Antibody mutations against a Burkholderiaceae acyl carrier protein

The site on this Burkholderiaceae acyl carrier protein poses a mixed chemical problem. Its helices expose greasy side chains next to lysine and arginine, while a nearby loop offers an aspartate and bare backbone. An antibody must cover the nonpolar surface without stranding polar groups that give up their water.

Target sequence: MQTQATSLAQPLDADVRELFATLLGLAPHEIGDDQDFFELGGDSLLVIKLVARIRRKLGVELAPGDVFDHPSVASLSALLAARQGA

Starting antibody Fv: VH: EVQLVESGGGVVQPGRSLRLSCAASGFTFSSHSMHWVRQAPGKGLEWVAVITSSGNQKYYADSVKGRFTISRDNSKSTLYLQMNNLRAEDTAVYYCARLLEFIKLSSGLTFALFSYWGQGTLVTVSS VL: QSVLTQPPSVSAAPGQKVTISCSGSSSNDGFFLVSWYQQLPGTAPKLLIYDNSNRASGIPDRFSGSKSGTSATLGITGLQTGDEADYYCGTFDTDNDQLVFGGGTKLTVL

A model of the two together, with the target as the first chain:
Amino acid sequence: MQTQATSLAQPLDADVRELFATLLGLAPHEIGDDQDFFELGGDSLLVIKLVARIRRKLGVELAPGDVFDHPSVASLSALLAARQGA
Amino acid sequence: EVQLVESGGGVVQPGRSLRLSCAASGFTFSSHSMHWVRQAPGKGLEWVAVITSSGNQKYYADSVKGRFTISRDNSKSTLYLQMNNLRAEDTAVYYCARLLEFIKLSSGLTFALFSYWGQGTLVTVSS
Amino acid sequence: QSVLTQPPSVSAAPGQKVTISCSGSSSNDGFFLVSWYQQLPGTAPKLLIYDNSNRASGIPDRFSGSKSGTSATLGITGLQTGDEADYYCGTFDTDNDQLVFGGGTKLTVL
């Protein structure tokens, strides 16, 4: 009776990594947690698309500057968790 | 000082091709996405195309898809627009534009769209 | 392709205030990161406002921007004859991965 599948929030790291992969044209395994989006080939256009995708998929409003300040999967995921009210 | 200088405009007949160039200087060209924007005589601005800093992704306005190709040579700091199967409605001044501008605010870094523009090159498509 | 709607013209006397509207579709998904450009006669456009409300470097504070829903507004106070120009809004259409401009507004300072 208590063995219900527990609904866990998807790790933000997995969502952010998928967005990086799609926008950069890389496989997810090519993206390290601490690798800088811009070192991986990101630019201002891809930042704008990333911000828009995060708003749509995760419901979090970001400014483009937030990506410059938190440019990795790990750092951006931490910012998103903080803004979702963690 | 940032400079963007377009060239390659001229008068061509419908159905013909033309290649535009934009020579960039005063900034690290390979770090910025680059755009083409056009303006028909007496009309408003129309975005045409964008290419990412690496050249890996390109996007086009519906009006030019399949006819125009944006490209770049980062070793020459040069942006290109190959325009095929030109039509009368392609007649315009074509601007090269740089999107990214890092502006330091008291609240942190930010950036702006279309922060630097060239002076344009005129393309006239007429029979 | 998406079109942003602006009034074709506005006018006011020197020292007065005007607003210029920019309206998107009924969907909000592609109407964010609004920018405003000034185009003086015979010149390339110049960025005034980016990211809805931030002034570009060197732009005086009598220029302001705001956004609400599918509408954005450029405000210009203390009008000067040198403000006579065409004004365009721009935004990134996230549904179509395209940048779009409004049709432009001619400002006349009487």

Antibody residues are marked HC (heavy chain) or LC (light chain) and numbered sequentially along each chain; unmarked residues belong to the target. Every structure and outcome here reflects a model's prediction of the interface, and none comes from an experiment.

At the start, HC Ser53 in CDR-H2 hydrogen bonds to Asp43, CDR-H3 lies against Leu45, Ile48, Pro64 and Phe68, and LC Asp97 in CDR-L3 pairs with Lys49 and Arg53. This design is the initial running best.

The first candidate combines HC L99P, F102N and L113A in CDR-H3 and is expected to reduce affinity. HC Leu99 rests on Leu45, HC Phe102 on Phe68, and HC Leu113 grazes Ile48. The model cannot place the mutant reliably. Losing nonpolar bulk and constraining the loop with proline are plausible causes, though they cannot be separated.

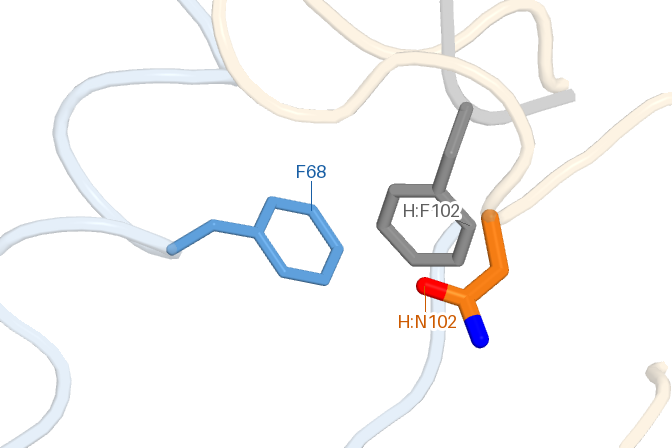
HC F102N beside Phe68, with the old side chain gray, the new one orange and target residues blue. Dashes in these pictures mark polar contacts in a single prediction; the text follows the consensus of the predictions, so the two can differ.

With HC S33D, HC L113F and LC D95N, the candidate comes out behind in the prediction. The original residues only brush the target: HC Ser33 in CDR-H1 at Asp43 and Leu45, HC Leu113 at Ile48, and LC Asp95 at Arg56. No dependable pose emerges, but an added carboxylate near Asp43 could be repulsive.

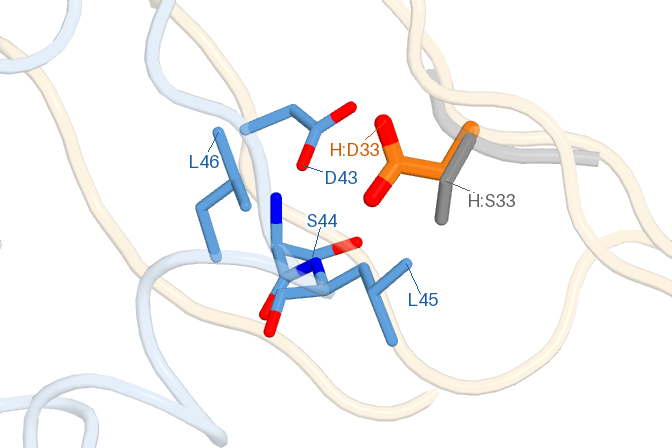
HC S33D, laid onto the earlier pose, with Asp43, Ser44, Leu45 and Leu46.

Combining HC Y59L, HC F102Q and LC T94S leaves predicted affinity about the same. HC Gln102 keeps the contact with Phe68, adds Pro64 and hydrogen bonds to the Gly65 backbone. Meanwhile HC Leu59 gives up the tyrosine's packing on Leu45, and LC Ser94 only skims Ala52. Gains and losses may cancel.

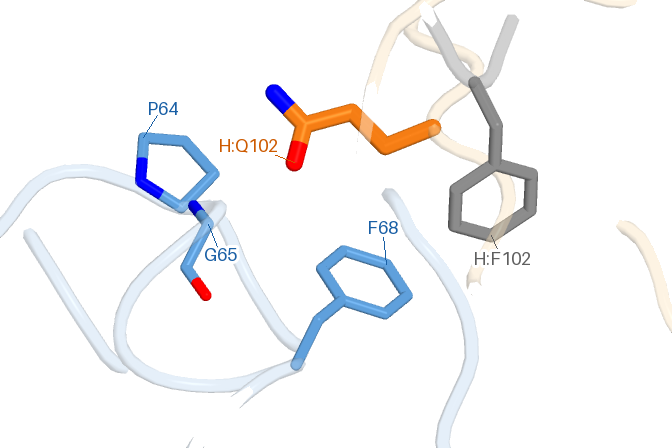
HC F102Q with Pro64, Gly65 and Phe68.

LC L33E, in CDR-L1, makes little difference to the prediction. The leucine lies on Ile48 and Pro64, whereas the glutamate finds no lasting partner. LC Phe92 also loses its packing, although LC Thr94 picks up Ile48. The leucine's contacts appear dispensable.

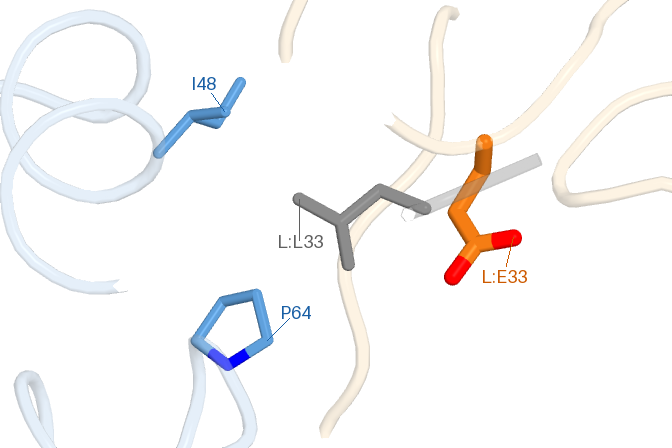
LC L33E near Ile48 and Pro64.

For LC D97F, the predicted effect is neutral. Salt bridges to Lys49 and Arg53 give way to a ring resting on Lys49, and HC Tyr59 gains a hydrogen bond to that lysine. Exposed salt bridges often contribute little net energy, which may explain the tolerance.

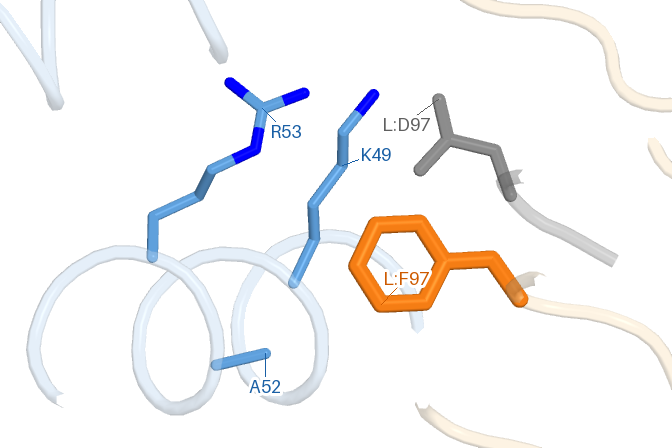
LC D97F with Lys49, Ala52 and Arg53.

A candidate carrying HC S33K, S53T and L109W is less likely to bind, by the model. Beforehand, HC Ser53 bonds to Asp43 through side chain and backbone, while HC Ser33 and HC Leu109 make only glancing contact. All the replacements are bulkier, so crowding is possible, but the pose is too uncertain to tell.

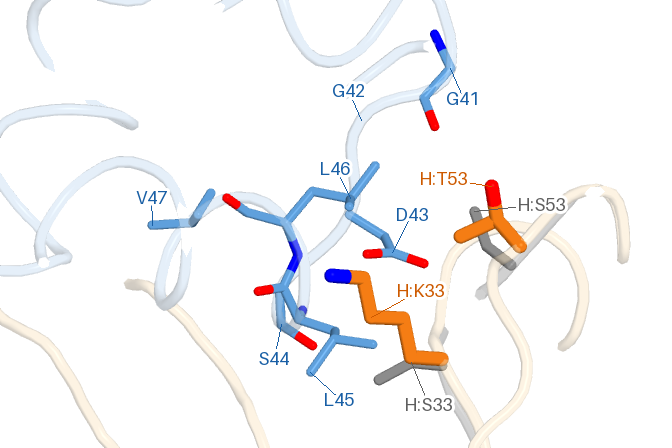
HC S33K and S53T, laid onto the earlier pose, with the stretch from Gly41 to Val47.

The predicted effect of HC S33Y, S53R and F111Y is negative. Large side chains replace the serines facing Asp43, and a hydroxyl is added to HC Phe111, which covers Ile48, Pro64 and Phe68. Burying that hydroxyl could be costly, though without a trustworthy pose no single mutation can be blamed.

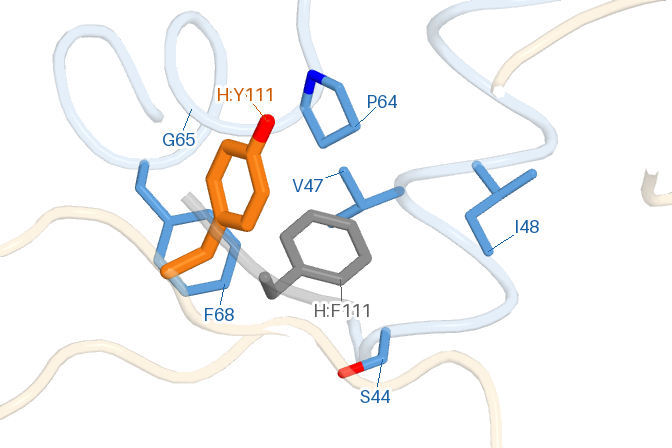
HC F111Y with Ile48, Pro64, Phe68 and neighboring target residues.

Together, HC S54R, HC F111L and LC F31H are expected to enhance affinity. HC Arg54 reaches Gly41, and LC His31 lies against Arg55 and hydrogen bonds to Glu61; neither predecessor had a steady contact. HC Leu111 keeps Ile48 and Pro64 while exchanging Phe68 for Ser44. The wider footprint may explain the gain, which belongs to the set. All three carry forward in the new running best.

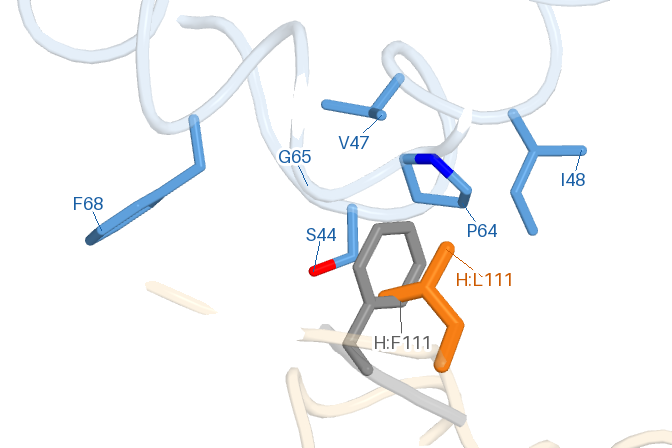
HC F111L with Ser44, Ile48, Pro64, Phe68 and neighboring target residues.

The candidate with HC S33A, HC S53D and LC N28H falls far behind in the prediction. In the running best, HC Ser53 bonds to Asp43 and the backbone of LC Asn28 bonds to Arg55. The mutant has no credible placement. Facing Asp43 with another aspartate is a likely liability, although it is not tested alone.

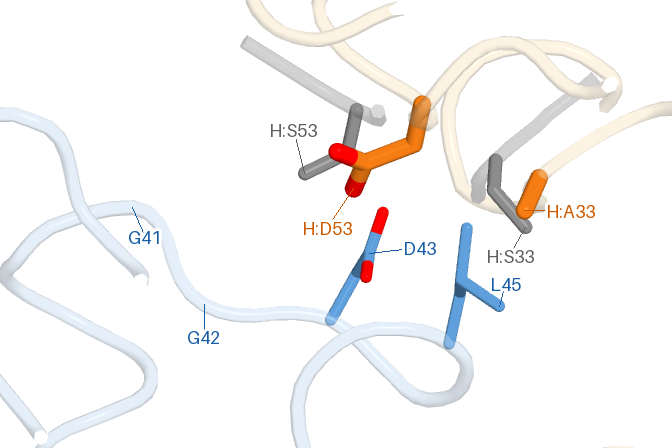
HC S53D and S33A with Gly41, Gly42, Asp43 and Leu45.

HC F102Y alone has a large positive predicted effect and joins the running best. The phenylalanine, by now lying on Phe38, Val47 and Pro64, gives way to a tyrosine that covers Ile48, Pro64 and Phe68 and bonds through its backbone to Ser44. HC Glu101 also bonds to Ser44, and HC Lys104 forms a salt bridge with Asp69. The hydroxyl has no evident partner, so the benefit may come from reseating CDR-H3.

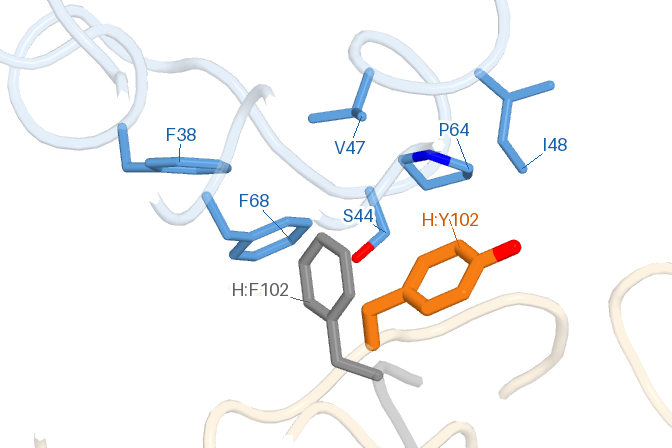
HC F102Y with Phe38, Ser44, Val47, Ile48, Pro64 and Phe68.

On its own, HC S33A leaves expected affinity essentially unchanged. Alanine keeps the packing on Leu45 but loses the hydrogen bond that the serine now makes to Asp43, and HC Glu101 lets go of Ser44. A small side chain seems sufficient here, which casts suspicion on the other mutations that accompanied it earlier.

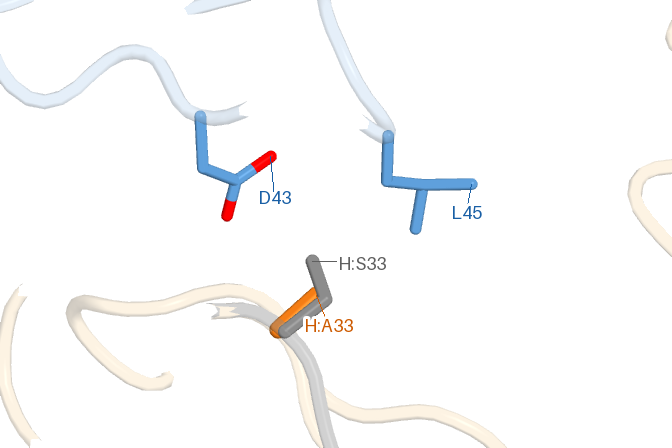
HC S33A with Asp43 and Leu45.

HC S53R comes out level in the prediction. Arginine loses the serine's side-chain bond to Asp43 but retains the backbone bond, and it reaches the backbones of Phe38 and Gly42. This position can therefore take a long side chain, at least in the present background.

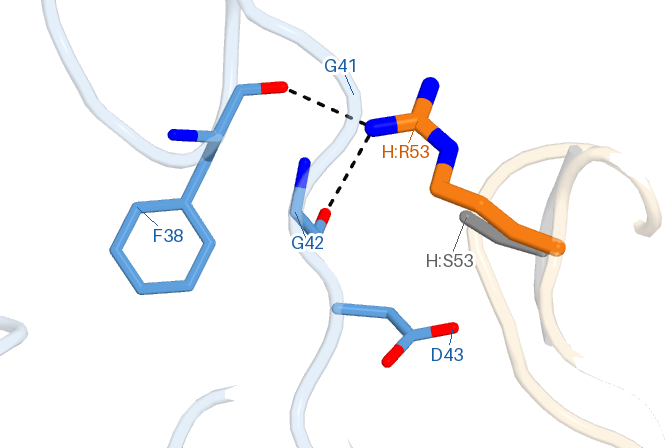
HC S53R with Phe38, Gly41, Gly42 and Asp43.

With HC K104R, binding is about as likely as before, by the model. The lysine's salt bridge to Asp69 is replaced by arginine packing on Phe68, apparently an even trade.

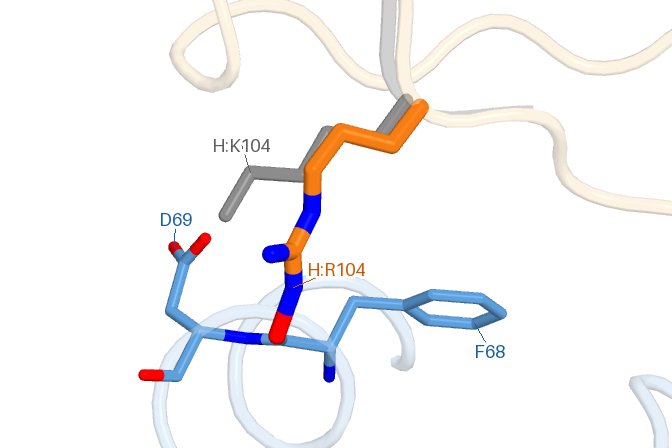
HC K104R with Phe68 and Asp69.

HC L100M, HC Y102I and LC D51Y together are expected to reduce affinity. HC Ile102 keeps Ser44 and Phe68 but loses Ile48 and Pro64, and HC Met100 also leaves Ile48. The salt bridge to Asp69 disappears. LC Tyr51, in CDR-L2, settles on Pro64 more fully than the aspartate did, but seemingly cannot offset the thinner coverage by CDR-H3.

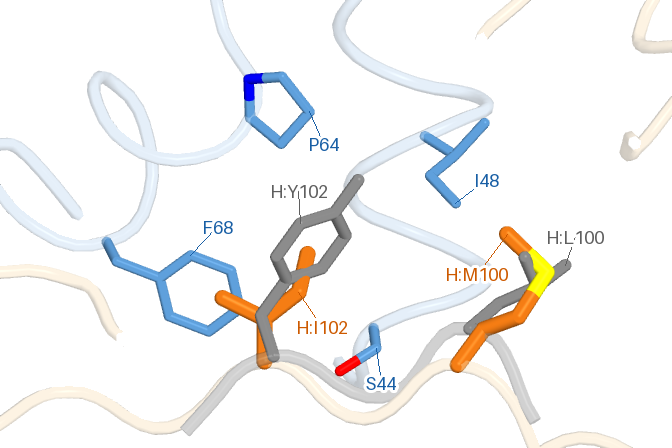
HC Y102I and L100M with Ser44, Ile48, Pro64 and Phe68.

HC Y59N has no clear predicted effect. The shorter asparagine loses the tyrosine's hydrogen bond to Lys49, while HC Asn56 gains one to the Leu23 backbone. Other residues also contact Lys49, perhaps making this bond redundant.

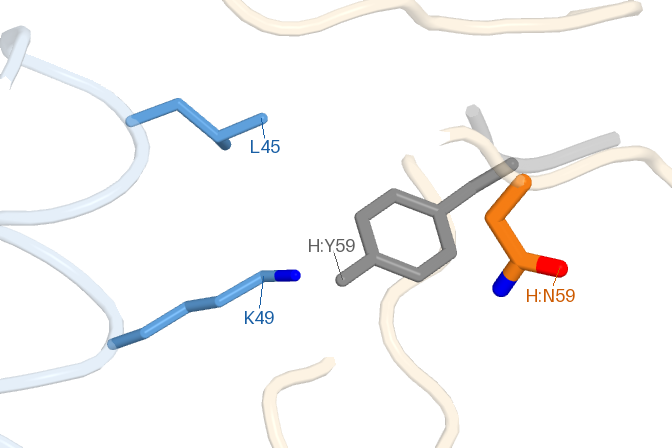
HC Y59N near Leu45 and Lys49.

A candidate with HC R54T, HC L109S and LC N54K comes out ahead in the prediction and becomes the running best. HC Thr54 stays on Gly41 but drops the arginine's bond to the Leu40 backbone, and HC Asn56 gains a bond to the Leu23 backbone. The other mutated positions make no steady contact before or after, so the contacts do not readily explain the gain.

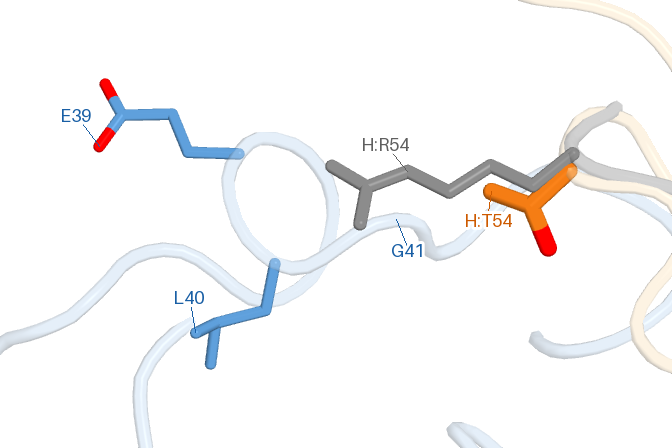
HC R54T with Glu39, Leu40 and Gly41.

This is the best design overall, far ahead of the start in the prediction and with a confidently modelled interface. It carries HC S54T, F102Y, L109S and F111L, plus LC F31H and N54K.

Final sequence: VH: EVQLVESGGGVVQPGRSLRLSCAASGFTFSSHSMHWVRQAPGKGLEWVAVITSTGNQKYYADSVKGRFTISRDNSKSTLYLQMNNLRAEDTAVYYCARLLEYIKLSSGSTLALFSYWGQGTLVTVSS VL: QSVLTQPPSVSAAPGQKVTISCSGSSSNDGHFLVSWYQQLPGTAPKLLIYDNSKRASGIPDRFSGSKSGTSATLGITGLQTGDEADYYCGTFDTDNDQLVFGGGTKLTVL

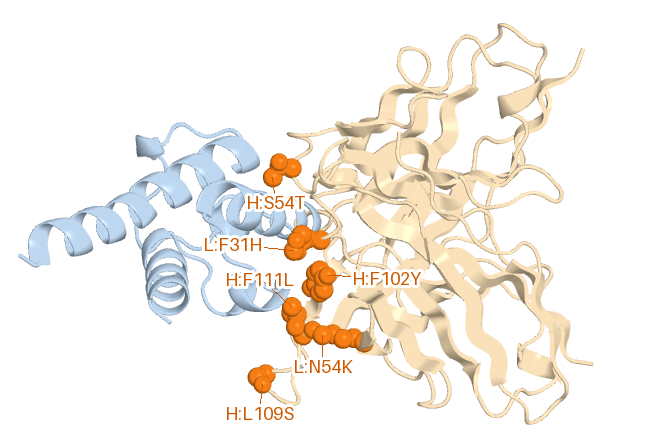
The final complex, with the target pale blue, the antibody pale orange and side chains that differ from the start as orange spheres.

For this target, the predictions favor nonpolar coverage of Ile48, Pro64 and Phe68 by CDR-H3. Tyrosine at HC 102 has the clearest support, flanked by leucines at HC 100 and 111. Around Asp43, they favor a small residue at HC 33 and a hydrogen bond donor, serine or arginine, at HC 53. HC Asn56 and HC Gln57 supply amides for the exposed backbone near Leu23. Polar and acidic light-chain residues, including LC Asn28, Asp29, His31 and Asp95, suit the edge around Arg55, Arg56 and Glu61, while LC 33, LC 97 and HC 59 tolerate quite different chemistry.

The predictions discourage acidic residues at HC 33 or 53, bulk at HC 33, and thinning the nonpolar face of CDR-H3. These cautions are less certain, because each comes from candidates with several mutations at once.